The target, a DUF86 domain-containing protein from an Actinomycetes bacterium: MTRSDDQRIADILDACDELEGVVGMRADGLTPDVVLLRAAERLLEIIGEAANSLSEAGAKQHPDLHWRSIARLRIVLAHHYHRTDPSLIWSYATEQAPALAAALRG

The starting design, a 63-residue minibinder: SRKRRLMIYGKIILDDYKEQGDPEQYRKMAKLIYEALKDLKKNDDDDDDDVDAFLEYLEKIIQ

The two are predicted to dock like this:
Amino acid sequence: MTRSDDQRIADILDACDELEGVVGMRADGLTPDVVLLRAAERLLEIIGEAANSLSEAGAKQHPDLHWRSIARLRIVLAHHYHRTDPSLIWSYATEQAPALAAALRG
Amino acid sequence: SRKRRLMIYGKIILDDYKEQGDPEQYRKMAKLIYEALKDLKKNDDDDDDDVDAFLEYLEKIIQ
Repeated sequence: MTRSDDQRIADILDACDELEGVVGMRADGLTPDVVLLRAAERLLEIIGEAANSLSEAGAKQHPDLHWRSIARLRIVLAHHYHRTDPSLIWSYATEQAPALAAALRG
Repeated sequence: SRKRRLMIYGKIILDDYKEQGDPEQYRKMAKLIYEALKDLKKNDDDDDDDVDAFLEYLEKIIQ
């Protein structure tokens, strides 16, 4: 595993942590939902970009993760004039991202 | 803090808009973030130099 793979994993973990914060702020109801949704979309795209950049060796360190599906987030979320369904974004943020972070931390 | 979290999210969001090169959307998003952060500041008397600097940065974008 190369230094750039280590950095990609760290970027994913950082984005997952920030996404947890976004979900927490949404529960508070004090921040406009559109701002939180944009933050969540960007954080998920960052996760997908990092996963897409991971080398085969880096991906094999976590063979139970479906890295191609994670990397596909980049494609799904890169529609800057077509917004992804908010319910799907929140599903990823509340379910998939915490599971990914847990798997990466062991 | 909620203010610091919103500042971090705002920077992430605005970097994306800046890269897209759409100045109208950049300014509109900056205004939304600014208003939300001001509301949080009204609810919390804690001063934060980083948050205050970010608010000033947002003001320059909005003008």

The target's site is largely helical, with a nonpolar patch (Val22, Met25, Leu30, Pro32, Val35, Ala39) bordered by acidic Glu18 and Asp28 and basic Arg38 and Arg42. The binder meets it with its first two helices. All structures and binding outcomes here are predicted, not measured. Each mutant is compared with the reference, the best design so far.

## A36D

Binder Ala36, in helix 2, rests against target Pro32. True or false: A36D weakens predicted binding? True, and no reliable complex emerges. A charged carboxylate probably sits poorly against the nonpolar ring.

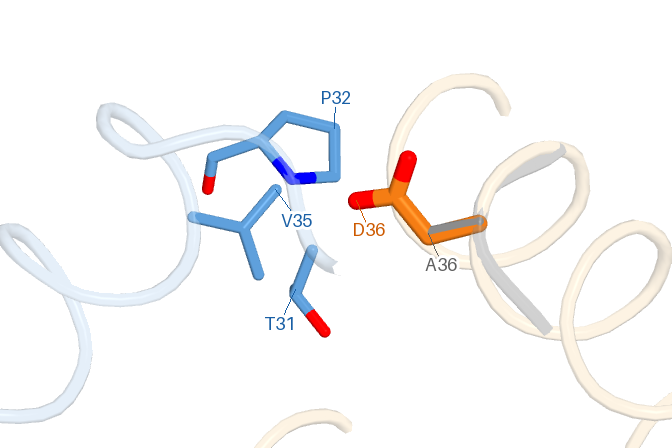
A36D overlaid on the reference pose, with the old side chain gray, the new orange, and target Thr31, Pro32 and Val35 blue. Dashes in these pictures mark polar contacts in a single prediction; the description keeps to bonds found in a majority of the models.

## P23A

Binder Pro23, in helix 2, has no consistent target contact. How does P23A change binding? It boosts predicted binding and becomes the reference. Ala23 also stays off the interface, but target Arg38 gains a salt bridge with binder Asp16 and packing from binder Tyr17. Removing proline may let the helices settle differently.

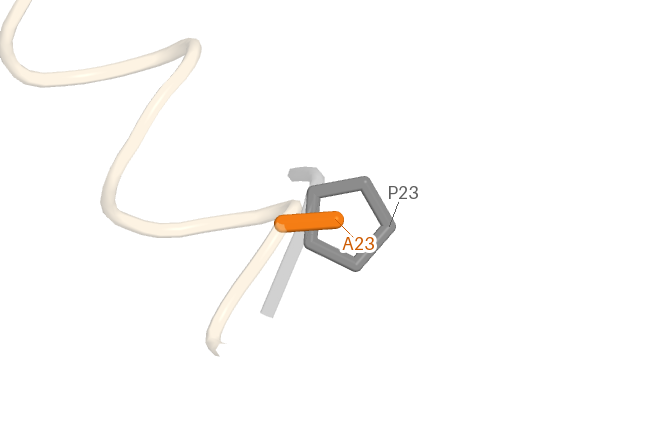
P23A, with no target residue near enough to draw.

## M29F

Binder Met29, in helix 2, touches target Val35. Does M29F weaken binding? No, modelled binding strengthens, and the substitution is kept. Phe29 covers target Val34, Val35 and Arg38, suggesting that a broad ring fits here better than a flexible chain.

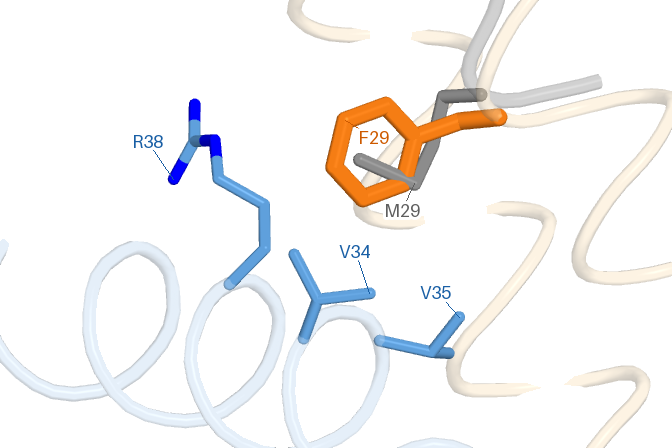
M29F beside target Val34, Val35 and Arg38.

## Y17A/F29D

Binder Tyr17, in helix 1, hydrogen-bonds to and lies against target Arg38, which binder Phe29 touches along with the valines. Up, down or flat: where does Y17A/F29D send predicted binding? Far down, with no dependable placement. Losing both rings probably strips away packing, though their effects cannot be separated.

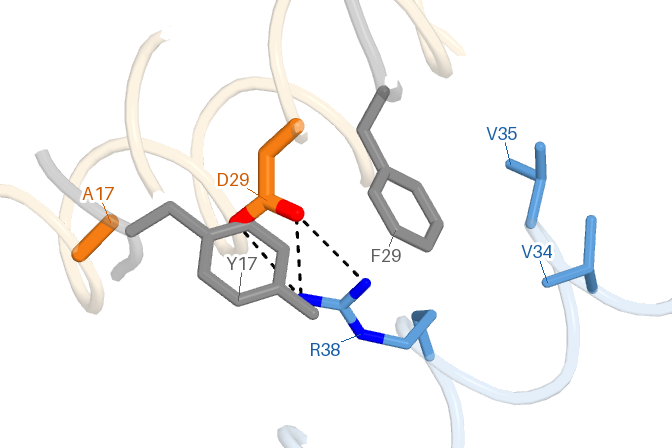
Y17A/F29D near target Val34, Val35 and Arg38.

## D16A/A36V

Binder Asp16 forms salt bridges with target Arg38 and Arg42, while binder Ala36 meets target Pro32. Does D16A/A36V hold on more tightly? Seemingly not; its predicted grip loosens. The new residues still touch Arg42 and Pro32, but the bridges vanish and binder Ile33 leaves target Val35. Lost charge pairing or crowding by valine could be responsible.

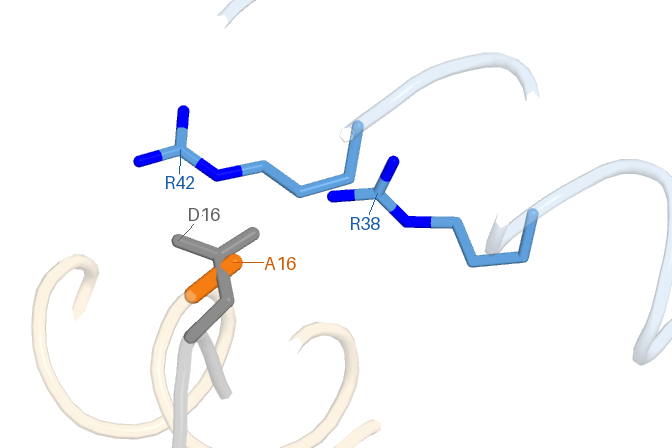
D16A beside target Arg38 and Arg42.

## R5A

Binder Arg5, in helix 1, lies against target Met25. Does R5A give the target a stronger partner? No, a much weaker one is predicted, without a convincing bound arrangement. Arginine's long side chain probably supplies packing beyond alanine's reach.

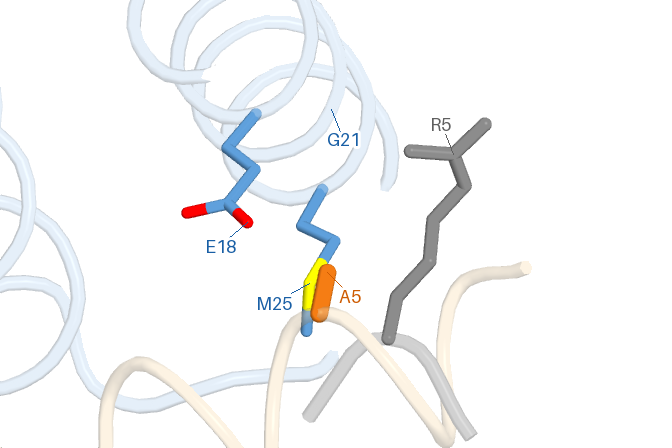
R5A near target Glu18, Gly21 and Met25.

## I12E/Y17F/L32Q

Binder Ile12 touches target Arg42 and Leu43, while binder Tyr17 and Leu32 meet target Arg38 and Val35, respectively. True or false: I12E/Y17F/L32Q weakens predicted binding? True, greatly, and the binder's position becomes uncertain. Two nonpolar residues turn polar and a hydrogen-bonding hydroxyl disappears; any of these could matter.

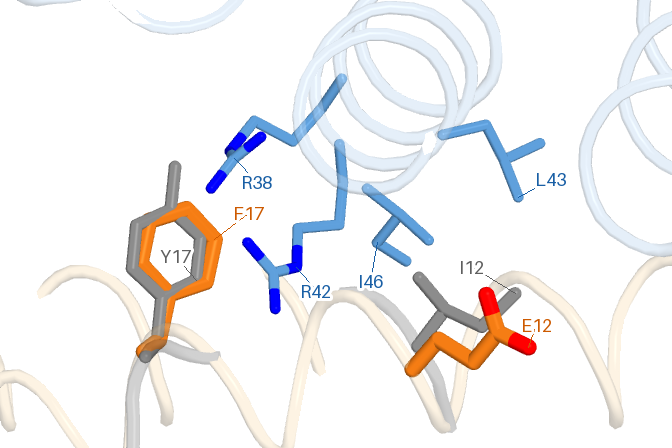
I12E/Y17F overlaid on the reference pose, near target Arg38, Arg42, Leu43 and Ile46.

## Y9L

Binder Tyr9, in helix 1, hydrogen-bonds to the backbone of target Glu18, Gly21 and Val22, and contacts Val22, Met25 and Ala39. What does Y9L do to binding? It improves predicted binding and is carried forward. Leu9 keeps the Val22 and Ala39 packing, while binder Arg5 reaches target Gly21 and binder Leu6 reaches target Met25. The smaller residue may seat the helix more closely, outweighing the lost hydrogen bonds.

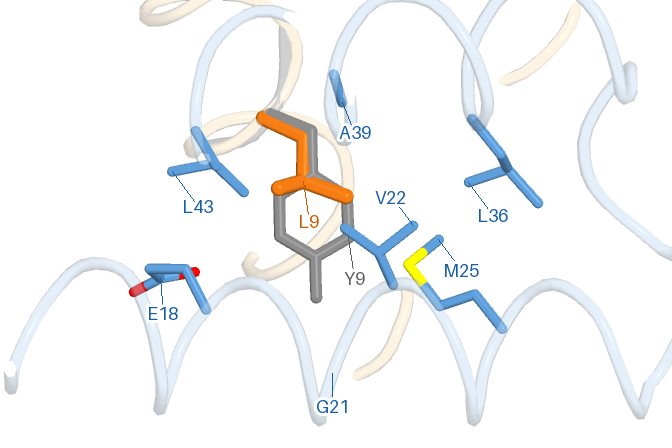
Y9L among target Glu18, Gly21, Val22, Met25 and Ala39.

## D16Y/Q20Y/A36L

Binder Asp16 pairs with the target's arginines, binder Gln20 grazes target Arg38, and binder Ala36 meets target Pro32. Does D16Y/Q20Y/A36L weaken binding? Yes, predicted binding falls sharply. Tyr16 touches target Arg42, Leu36 keeps Pro32, and Tyr20 finds no lasting partner. Binder Glu19 gains a bridge to Arg42, but Asp16's bridges are gone and binder Arg5, Leu6 and Leu40 lose contacts, perhaps because added bulk unseats the helices.

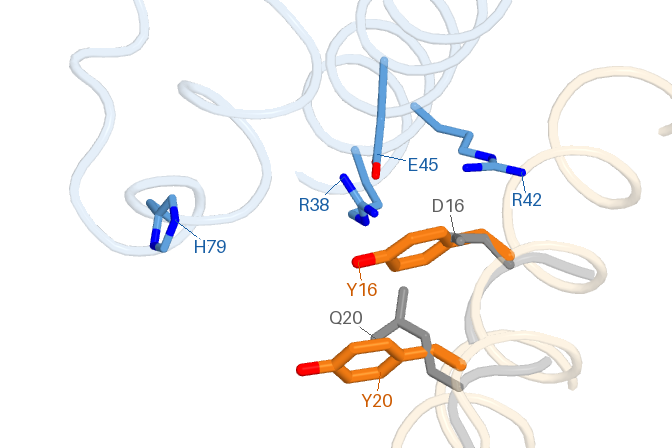
D16Y/Q20Y near target Arg38, Arg42, Glu45 and His79.

## Y17W

Binder Tyr17 offers target Arg38 both packing and a hydrogen bond. Is predicted binding up, down or flat with Y17W? Down. Tryptophan preserves the packing but not the bond, suggesting that tyrosine's hydroxyl contributes.

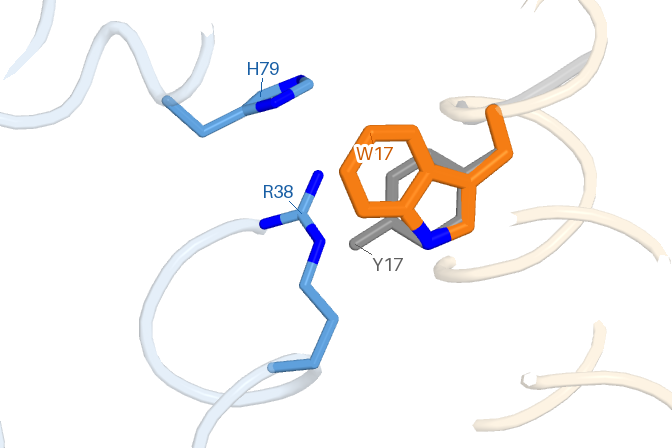
Y17W beside target Arg38 and His79.

## L6S

Binder Leu6, in helix 1, leans on target Met25. Does L6S grip the target more tightly? Apparently not; its modelled hold is far looser, with no trustworthy pose. Small, polar serine probably cannot replace leucine's nonpolar surface.

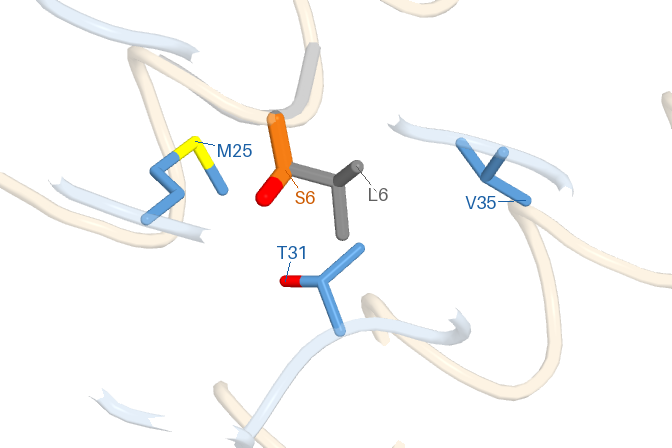
L6S overlaid on the reference pose, near target Met25, Thr31 and Val35.

## L9Q/I13D/D16Q

Binder Leu9 contacts target Val22 and Ala39, binder Ile13 contacts target Val35, Arg38 and Ala39, and binder Asp16 bridges the target's arginines. Is L9Q/I13D/D16Q a stronger partner than the reference? No, it is predicted to be far weaker and cannot be placed reliably. Burying polar groups while removing salt bridges is probably costly, though no substitution is isolated here.

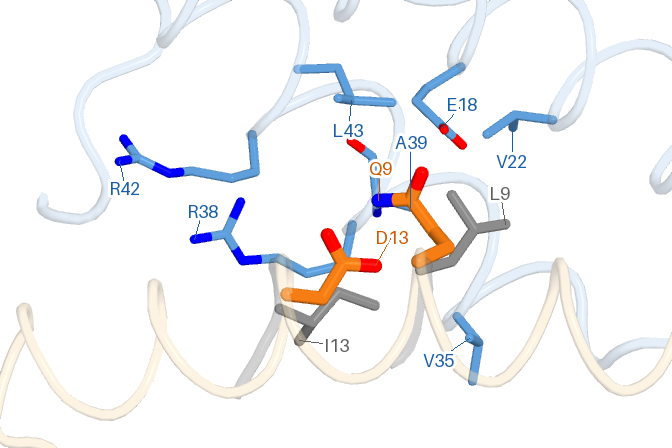
L9Q/I13D overlaid on the reference pose, near target Val22, Val35, Arg38 and Ala39.

## I12L/Q25M/Y26H

Binder Ile12 now touches target Arg42; binder Gln25 and Tyr26, in helix 2, lack stable target contacts. True or false: I12L/Q25M/Y26H makes a weaker binder? False; it is predicted to be stronger and becomes the reference. Leu12 reaches target Arg42, Leu43 and Ile46, while Met25 and His26 remain off the interface. Leucine's shape may fit better, though the other substitutions could help indirectly.

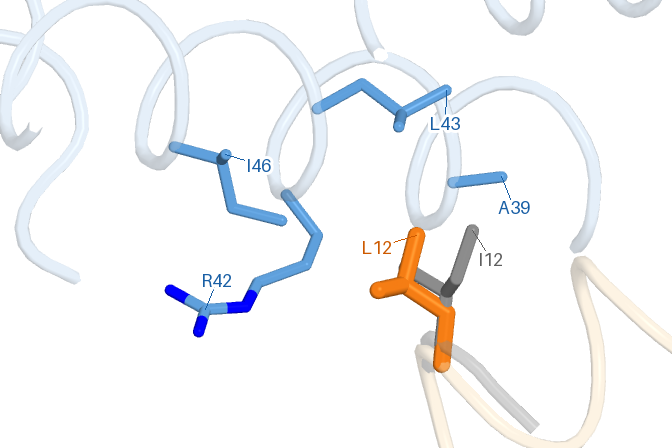
I12L beside target Ala39, Arg42, Leu43 and Ile46.

## I8R/D39F

Binder Ile8, in helix 1, brushes target Glu18, and binder Asp39, in helix 2, has no regular target partner. How does I8R/D39F affect binding? Computed binding rises, and both substitutions are kept. Arg8 forms a salt bridge with Glu18, and Phe39 settles against target Leu30. Each suits its neighbour's chemistry, so either or both may help.

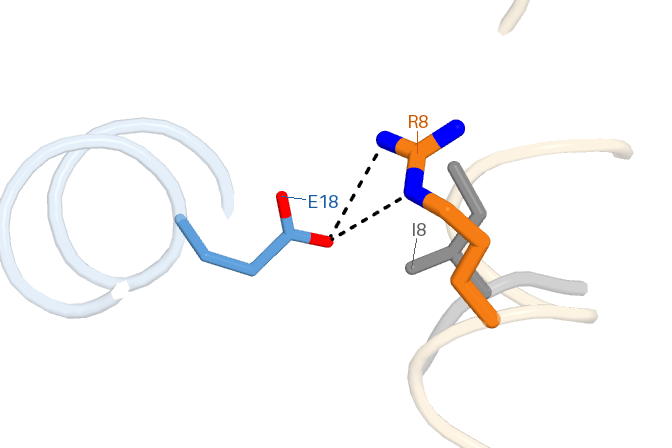
I8R beside target Glu18.

## L12F/D16G/L32W

In this reference, binder Leu12 and Leu32 touch target Leu43 and Val35, respectively, and binder Asp16 retains its bridges. Does L12F/D16G/L32W weaken predicted binding? Yes, severely. The binder shifts: Phe12 meets target Asp14, Glu18 and Leu43, Trp32 meets target Arg38, and Gly16 only skims target Arg42. The Asp16 bridges disappear, as does binder Arg5's bridge to Glu18. Larger rings may displace a helix that glycine also destabilizes.

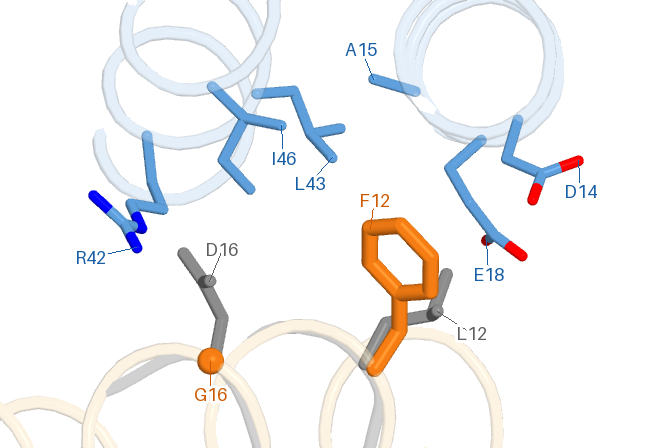
L12F/D16G with the old binder overlaid on the new pose, near target Asp14, Glu18, Arg42 and Leu43.

## I13Q

Binder Ile13, in helix 1, sits against target Val35, Arg38 and Ala39. Up, down or flat for I13Q? Predicted binding goes far down, leaving no well-defined complex. This central position seems to need a nonpolar side chain, as a buried amide may lack hydrogen-bond partners.

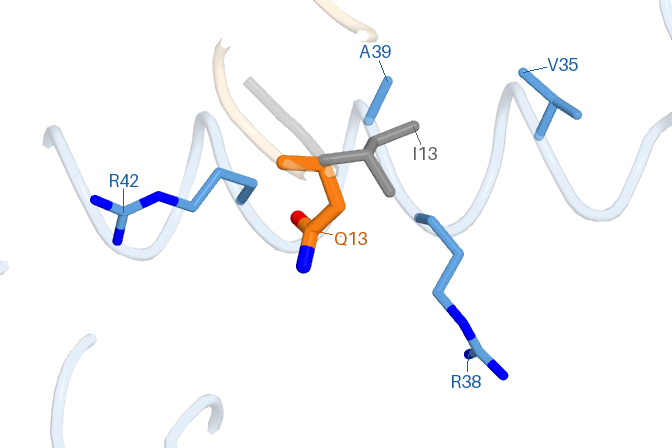
I13Q among target Val35, Arg38, Ala39 and Arg42.

## F29L

Binder Phe29 now contacts target Val34 and Arg38. Does F29L hold on more firmly? Seemingly not; its predicted grip slackens greatly. Leu29 keeps only Arg38, binder Asp16 loses its bridges, and binder Ala36 leaves target Pro32, although binder Leu6 and Leu32 gain packing. The ring may help position Arg38 for charge pairing.

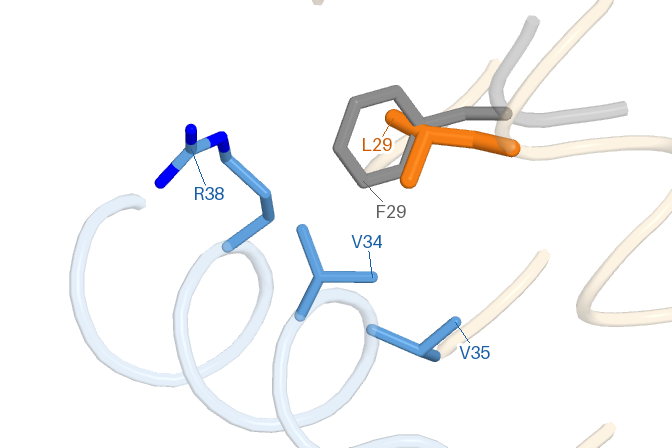
F29L beside target Val34, Val35 and Arg38.

## L6E/Y17Q

Binder Leu6 now only grazes target Met25, Thr31 and Val35, while binder Tyr17 hydrogen-bonds to target Arg38. Does L6E/Y17Q offer the target a stronger partner? No, a weaker one is expected. Binder Glu6 and Arg2 hydrogen-bond to Thr31 and some packing rearranges, but Gln17 scarcely reaches Arg38. Losing tyrosine's contacts plausibly outweighs the gains, though Glu6 may carry its own cost.

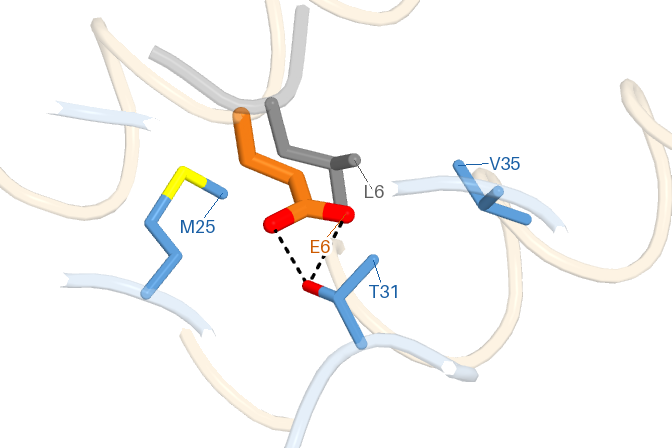
L6E near target Met25, Thr31 and Val35.

## R5H/L12F

Binder Arg5 bridges to target Glu18 and touches Gly21 and Met25; binder Leu12 meets target Leu43. True or false: R5H/L12F weakens predicted binding? True, by a wide margin. His5 keeps the packing without the bridge, Phe12 contacts target Arg42, Leu43 and Ile46, and binder Phe39 leaves target Leu30. Mostly uncharged histidine, bulky phenylalanine or both may be responsible.

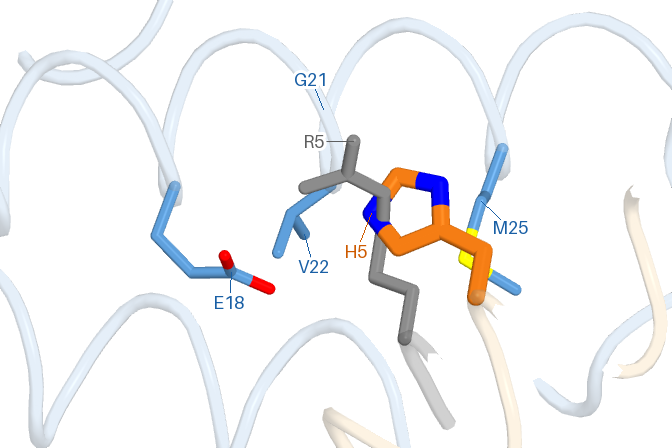
R5H near target Glu18, Gly21, Val22 and Met25.

## What the target wants

The best design carries P23A/M29F/Y9L/I12L/Q25M/Y26H/I8R/D39F and is predicted to bind far better than the start, in a confidently modelled complex.

Its sequence: SRKRRLMRLGKLILDDYKEQGDAEMHRKFAKLIYEALKFLKKNDDDDDDDVDAFLEYLEKIIQ

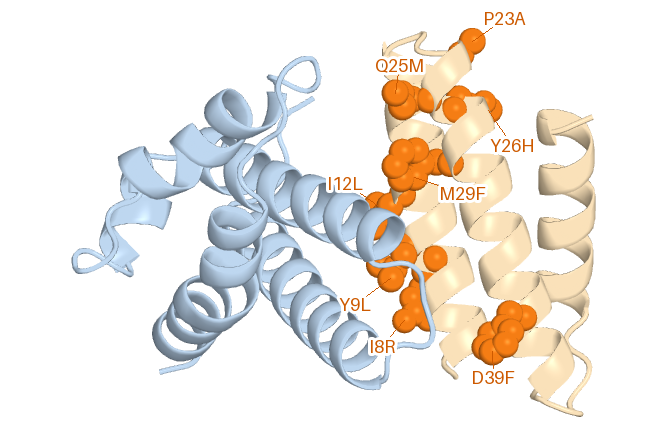
The final complex, with the target pale blue, the binder pale orange and the changed side chains as orange spheres.

The predictions favor an aliphatic core on helix 1, with binder Leu9, Leu12 and Ile13 covering target Val22, Val35, Ala39 and Leu43. On helix 2, they favor aromatic Phe29 against target Val34 and Arg38, and retain nonpolar Leu32 and Ile33 on target Val35, small Ala36 on target Pro32, and Phe39 and Leu40 on target Leu30.

Around this core, they favor complementary polar groups: binder Arg5 and Arg8 facing target Glu18, binder Arg2 facing target Asp28, binder Asp16 pairing with target Arg38 and Arg42, and binder Tyr17 hydrogen-bonding to Arg38.

They disfavor polar residues in the core, serine at binder position 6, shorter side chains at 5 or 29, and replacing Tyr17. Removing Asp16, placing larger nonpolar residues at 36 or putting phenylalanine at 12 also looks unfavorable, although that evidence comes only from combined substitutions.